An exposed edge of a β-sheet poses a particular chemical problem. Its backbone offers hydrogen bonds, but a partner that takes them up must also fit its side chains against whatever lies on either side. In 2DS25.1, a computationally designed protein, the site was a valine-rich strand flanked by helices bearing aliphatic, aromatic and charged groups. The binder was a nanobody of 117 residues.

Target sequence: DEEEIQKAIEELLRKGVSEEEAAIIIVQRFNVAVVVVVQDERQAKHISEYIRRYIPEADVILFANIVVIKVETHELRKRVWEAAQKAY

Starting nanobody: QVQLQESGGGLVQPGGSLRLSCAASGSGFRIYDFGWYRQAPGKQRELVAAIAPDGSTNYADSVKGRFTISRDNAKNTVYLQMNSLKPEDTAVYYCTAIDKSFWIQYWGQGTQVTVSS

Structure prediction before any mutation:
């Protein structure tokens, strides 16, 4: 869930892992996540709001300029992937 | 990890041309799929053109024959040549890089293209 993902990200950052590297590790750990990296926090917030509206099943973590989106199935991951491309 | 910076946008008259550039910094340029998306005010973002690592391309119907995507692996740069521009092409254009192996999308900040008399 979002709380679990948030704690994992915070631990990695505390250990000195960059935000982008932490996001990649989280994707690999959870296996059904999408990572979207943008140029600023406003763009990240916009994408997160769009995903939460259109795919309410998703756990969305907004972290600086990175959006980590976790879902339960590969089919939902494909939907999230496509939605993020449209939302930006 | 990749960072994308678009350039080349601006104001141009109908029928004119612009070339957008997307400079990619970081490693792994050759393995990414790249794309250009655009978003006009009040509309959803749409794919304009995409180019795969093997060089194969894909275009939206609305731009076929007018726009050309290309990549220069030596310069780590992706281009969008836009010819015969129409007012309907007015939008913010975003470069994107896709790492399908890790389900990661990288997005640039966008560059404004305005086609107007």
């Amino acid at each position: 869930d979002e709380e679990e993902i948030q704690k994992a990200i915070e631990e990695l950052l505390r250990k000195g892992v960059s935000e982008e590297e932490a996001a990649i590790i989280i994707v690999q750990r959870f296996n059904v996540a999408v990572v979207v990296v943008v140029q600023d926090e406003r763009q990240a917030k916009h994408i997160s709001e769009y995903i939460r509206r259109y795919i309410p099943e998703a756990d969305v973590i907004l972290f600086a300029n990175i959006v980590v989106i976790k879902v339960e199935t590969h089919e939902l991951r494909k939907r999230v992937w496509e939605a993020a491309q449209k939302a930006y | 990890q990749v960072q994308l910076q678009e350039s080349g946008g601006g104001l141009v008259q109908p029928g004119g041309s612009l070339r957008l550039s997307c400079a990619a910094s970081g490693s792994g340029f050759r393995i990414y799929d790249f794309g250009w998306y655009r978003q006009a005010p009040g509309k959803q973002r749409e794919l304009v053109a995409a180019i795969a690592p093997d060089g194969s391309t894909n275009y939206a119907d609305s731009v076929k024959g007018r726009f050309t995507i290309s990549r220069d692996n030596a310069k780590n740069t992706v281009y969008l040549q836009m010819n015969s521009l129409k007012p309907e092409d007015t939008a913010v254009y975003y470069c994107t890089a896709i790492d399908k192996s890790f389900w990661i999308q990288y997005w640039g900040q966008g560059t404004q293209v305005t086609v107007s008399s």

Residues are numbered consecutively along each chain, without an antibody numbering scheme. All structures, and all verdicts on whether binding rose, fell or held, came from computation rather than measurement.

In the starting complex, nanobody residues Trp103 to Trp107, running from CDR3 into the framework, lay along the target's strand and made backbone hydrogen bonds to its Val35 and Val37. Framework residues, including Tyr37, Arg45 and Tyr94, met the target's C-terminal end. Each round made one substitution in the working design, the best sequence up to that point, and was compared with it.

The first round tested W103F in CDR3, and predicted binding was far weaker. Trp103 had packed against the target's Val34, Arg77, Lys78 and Trp81 while its backbone paired with Val35. With phenylalanine, the complex could not be modelled with confidence. The smaller ring probably could not cover the surface that the indole had spanned between strand and helix.

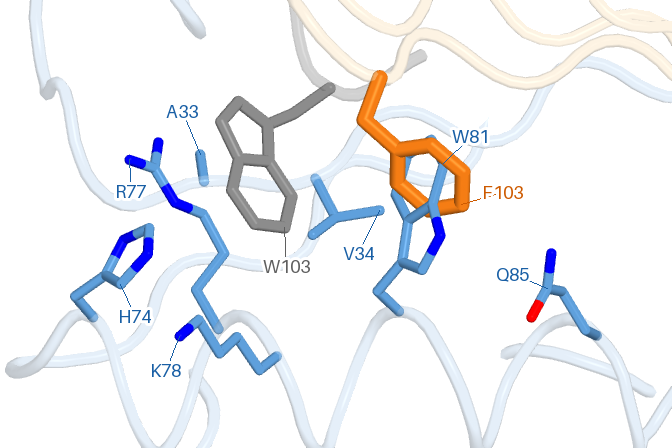
W103F laid onto the earlier design's pose near target Val34, Arg77, Lys78 and Trp81, with the old side chain gray, the new one orange and target residues blue. Here and below, any dashes link polar atoms that lie close in one sampled model; the text counts only contacts that most of the models share.

Round 2 made I104R, which left the nanobody much less likely to bind, by the model. Ile104 had rested on the target's Ile24 and Val35, and no dependable pose emerged for the variant. Arginine is long and charged, presumably a poor substitute for a compact hydrocarbon against these nonpolar neighbours.

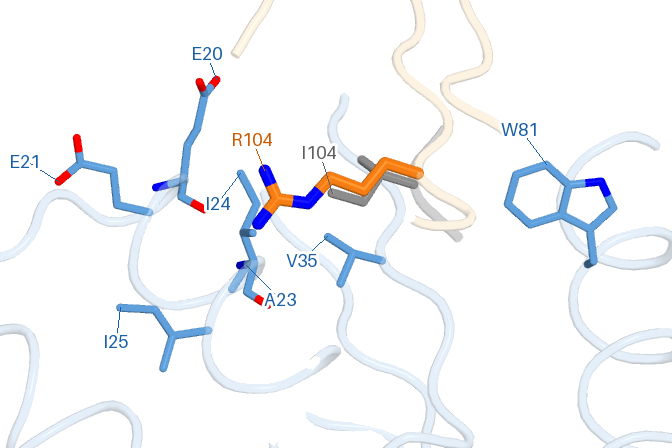
I104R laid onto the earlier design's pose, near target Ala23, Ile24 and Val35.

With Q105K in round 3, computed binding went down sharply. Gln105 had paired through its backbone with the target's Val35 and Val37, packed on Val36 and Trp81, and hydrogen-bonded to the backbone of Trp81. The lysine variant had no reliable placement, perhaps because a positive charge was costly to enclose there. The starting sequence remained the working design.

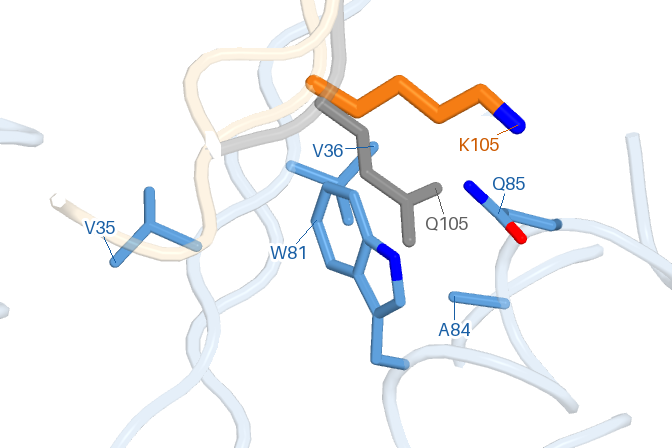
Q105K with target Val35, Val36 and Trp81.

Round 4 introduced I98D, also in CDR3, and the variant was predicted to bind more tightly. Aspartate packed on the target's Trp81 as isoleucine had, while a backbone hydrogen bond from nanobody Leu4 to target Gln39 disappeared. These contacts did not explain the gain, though they suggested that the position did not need a hydrophobic side chain. Asp98 was carried forward.

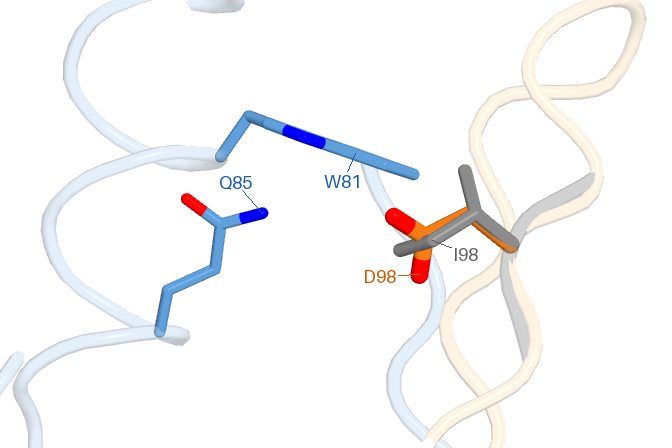
I98D with target Trp81 and Gln85.

In round 5, W103Y made predicted binding much weaker. The indole's contacts with the target's Val34, Arg77, Lys78 and Trp81 gave way to an uncertain pose. Tyrosine offers an aromatic ring and a hydrogen-bond donor, as tryptophan does, but these apparently could not replace the broad fused ring system.

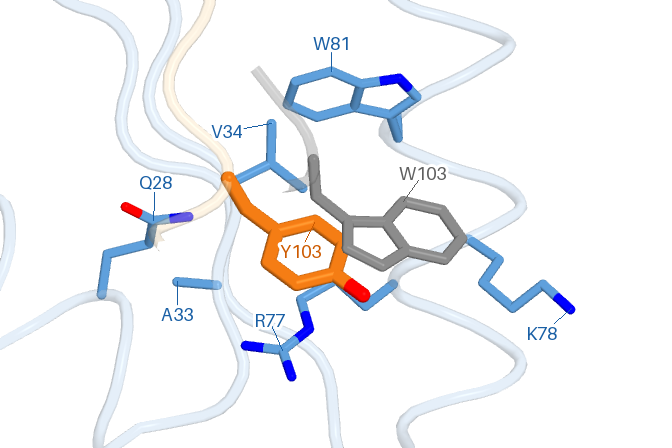
W103Y with target Val34, Arg77, Lys78 and Trp81.

Round 6 tried W103L, and computed binding fell steeply. Again the model could not settle the nanobody on the target. Leucine is hydrophobic but smaller than tryptophan and not flat. Taken together, the substitutions at this position implied that the site required the size and shape of the indole itself.

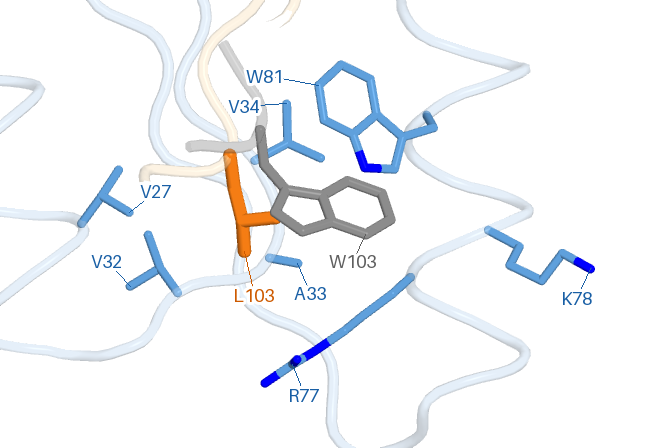
W103L with target Val34, Arg77, Lys78 and Trp81.

The substitution in round 7 was D54G, in CDR2, and predicted binding was essentially unchanged. Neither aspartate nor glycine made lasting contact with the target, so removing the carboxylate had little to disturb. The working design kept Asp54.

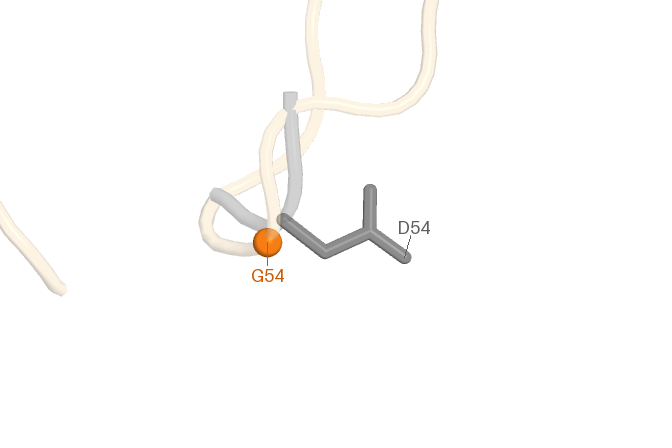
D54G, with no target residue close enough to be drawn.

Round 8 made F102Y in CDR3, and the nanobody became more likely to bind, by the model. Phe102 had packed on the target's Ile24 and Gln28; tyrosine retained only the Gln28 contact, and nanobody Gln105 lost its packing on target Val36. A hydroxyl might suit a ring lying beside a polar amide, but no new hydrogen bond appeared to confirm this. Tyr102 joined Asp98 in the working design.

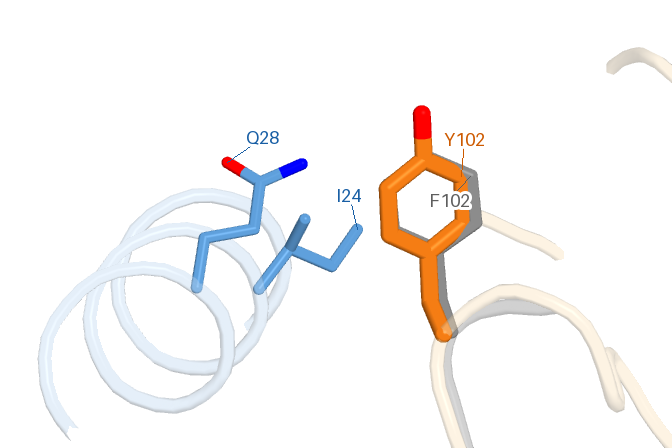
F102Y with target Ile24 and Gln28.

For I104F, in round 9, predicted binding was far weaker. The ring kept isoleucine's contacts with the target's Ile24 and Val35 and added Ala23 and Val27. Elsewhere, nanobody Gln1 gained a backbone hydrogen bond to target Glu20, and nanobody Gln105 regained target Val36. More contact thus did not mean a better fit. Since both arginine and phenylalanine fared badly, a plausible reading was that this space could not comfortably hold a larger side chain.

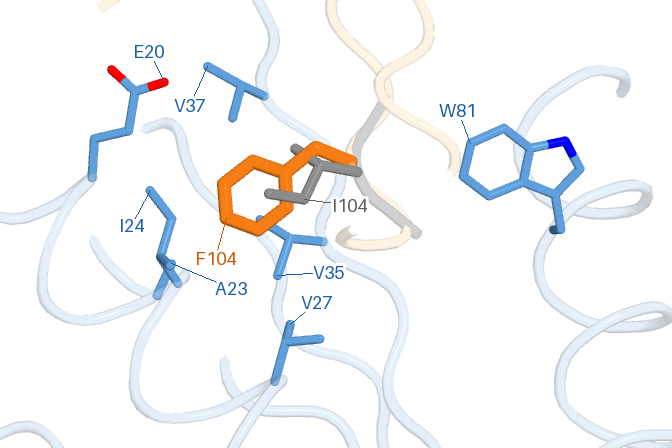
I104F with target Ala23, Ile24, Val27 and Val35.

Round 10 placed G28R in CDR1, and computed binding went up. Glycine had made no consistent contact, whereas arginine packed on the target's Glu20 and Ile24 and formed a backbone hydrogen bond to Glu20. The nanobody's Ser27 gained a backbone hydrogen bond to that glutamate too, and its Gln1 and Val2 packed on target Glu19 and Glu20 respectively, although its Arg45 lost a hydrogen bond to the backbone of target Gln85. Replacing a flexible glycine with a long, positive side chain probably helped settle the loop against this acidic helix. Arg28 was retained.

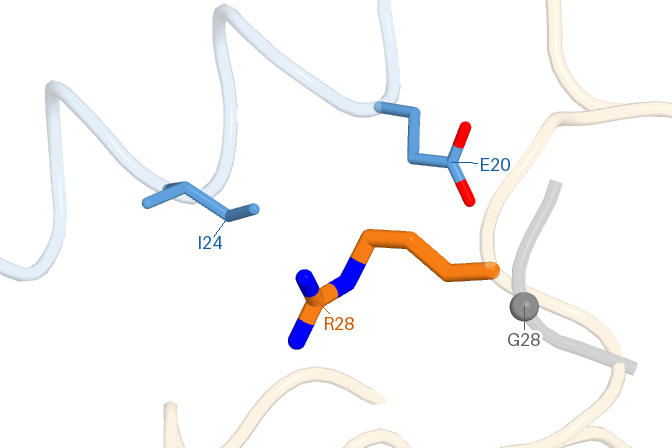
G28R with target Glu20 and Ile24.

In round 11, Q105I left predicted binding about level. Isoleucine preserved the backbone pairing with the target's Val35 and Val37 and packed on Val36, Trp81, Ala84 and Gln85, but gave up the hydrogen bond to Trp81. Nanobody Asp98 gained a hydrogen bond to target Gln85 and nanobody Lys100 packed on target Trp81, while the nanobody's Gln1, Val2 and Ser27 lost contacts around target Glu19 and Glu20. Gains and losses may have cancelled. The position seemed to accept an uncharged residue, polar or not, where it had rejected lysine. Gln105 stayed.

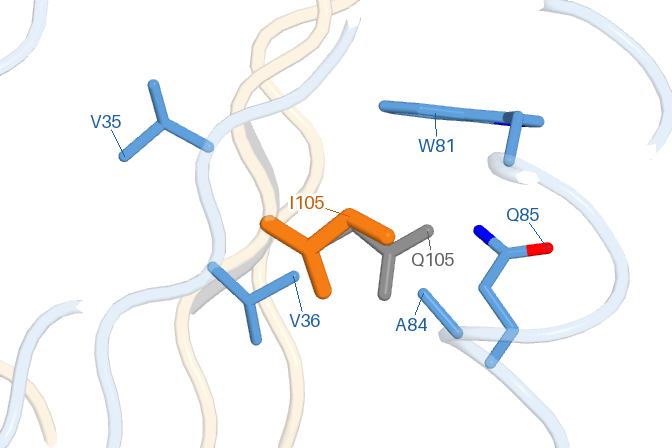
Q105I with target Val36, Trp81, Ala84 and Gln85.

Round 12 tested Y106K in CDR3, and the variant was predicted to bind more weakly. Tyr106 had packed on the target's Glu20 and Val37, but lysine touched only Val37, and the hydrogen bonds from nanobody Ser27 and Arg28 to Glu20 vanished. The ring had probably helped hold the glutamate where CDR1 could reach it, a service that an opposite charge on a flexible chain did not provide.

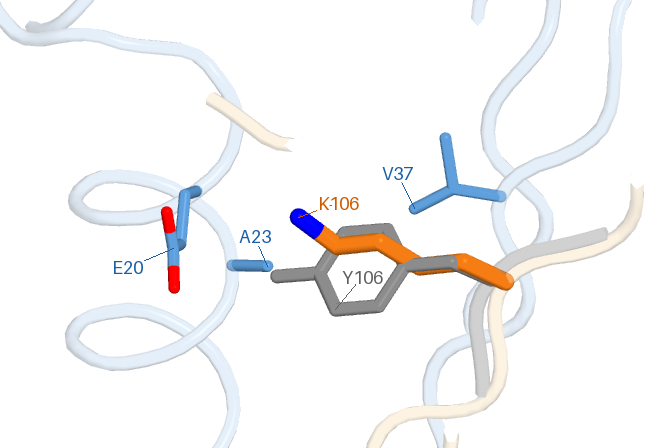
Y106K with target Glu20, Ala23 and Val37.

With A52S in round 13, computed binding held steady. This CDR2 position did not engage the target with either residue, so the added hydroxyl found no partner there. The substitution was not adopted.

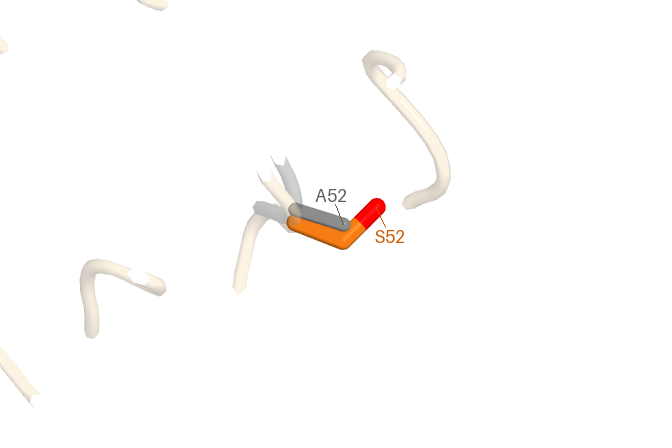
A52S, with no target residue near enough to appear.

Round 14 made S27T in CDR1, and the nanobody was about as likely to bind as before, by the model. Serine had hydrogen-bonded to the target's Glu20 through both backbone and side chain. Threonine kept only the backbone bond, which suggested that the side-chain bond contributed little. Ser27 remained.

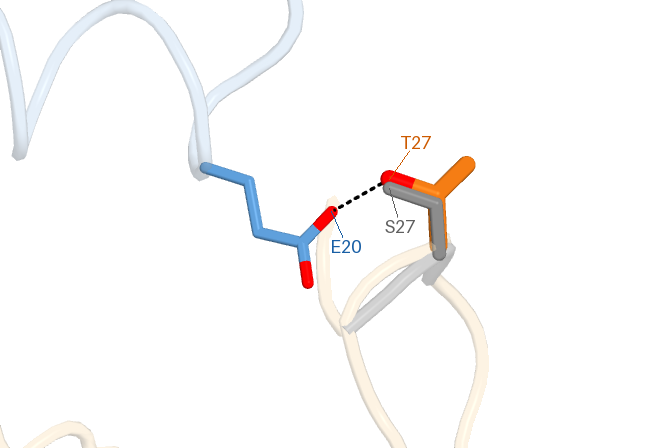
S27T with target Glu20.

Round 15 introduced S101E in CDR3, and predicted binding was stronger. Neither residue was in steady contact with the target, and the only gain was packing of the nanobody's framework Arg45 on target Tyr88. An effect on loop conformation or longer-range electrostatics was possible, but the contacts left the cause open. Glu101 entered the working design.

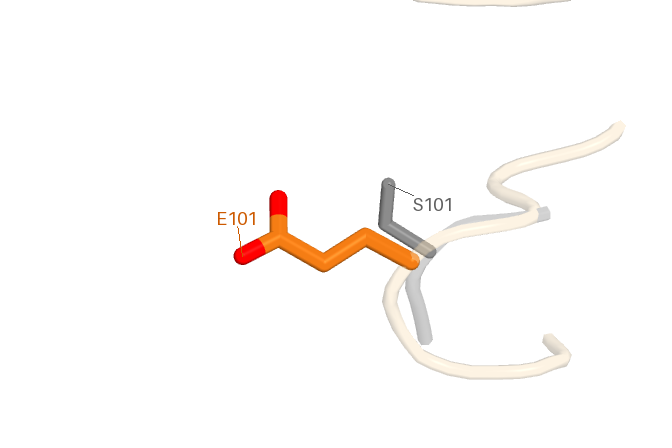
S101E, with no target residue within drawing range.

In round 16, Y32F in CDR1 sent computed binding down. Tyr32 had hydrogen-bonded to the target's Glu20, whereas phenylalanine, lacking the hydroxyl, made no persistent contact. The backbone hydrogen bonds from nanobody Ser27 and Arg28 to Glu20 were lost as well, so the hydroxyl appeared to support the whole arrangement around that carboxylate. Tyr32 was kept.

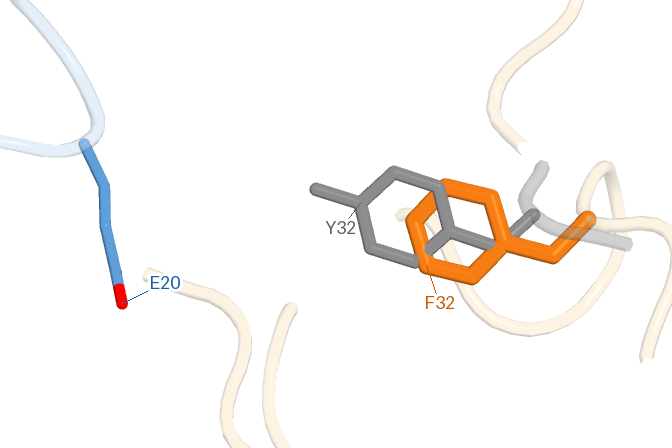
Y32F with target Glu20.

The best design overall was therefore G28R+I98D+S101E+F102Y. It was predicted to bind far more tightly than the starting nanobody, and its interface was modelled with confidence.

Final nanobody: QVQLQESGGGLVQPGGSLRLSCAASGSRFRIYDFGWYRQAPGKQRELVAAIAPDGSTNYADSVKGRFTISRDNAKNTVYLQMNSLKPEDTAVYYCTADDKEYWIQYWGQGTQVTVSS

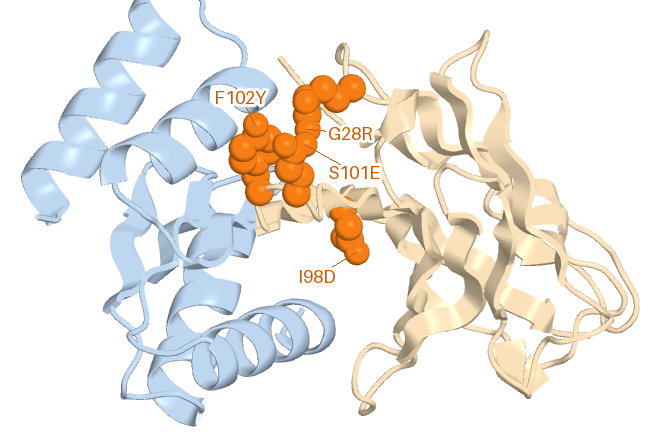
The whole final complex, with the target pale blue, the nanobody pale orange and the side chains that differ from the start as orange spheres.

For this target, the predictions favored a binder that paired its backbone with Val35 and Val37 and fitted the neighbouring side chains closely. Binder position 103 called for tryptophan against the target's Val34, His74, Arg77, Lys78 and Trp81. Position 104 called for compact, nonpolar isoleucine against the target's Ala23, Ile24, Val27 and Val35, and position 105 for an uncharged residue such as glutamine or isoleucine. The target's Glu20 was best served by the binder's Tyr32 hydroxyl, Tyr106 ring and Arg28, with the backbone of residue 27 alongside. Tyrosine at 102 and acidic residues at 98 and 101 were also favored, for less clear reasons. The framework contacts around the target's Gln85 and Tyr88 went untested, and the CDR2 substitutions made little difference. The changes to avoid, by the model, were a smaller residue at 103, a larger one at 104, lysine at 105 or 106, and loss of the hydroxyl at 32.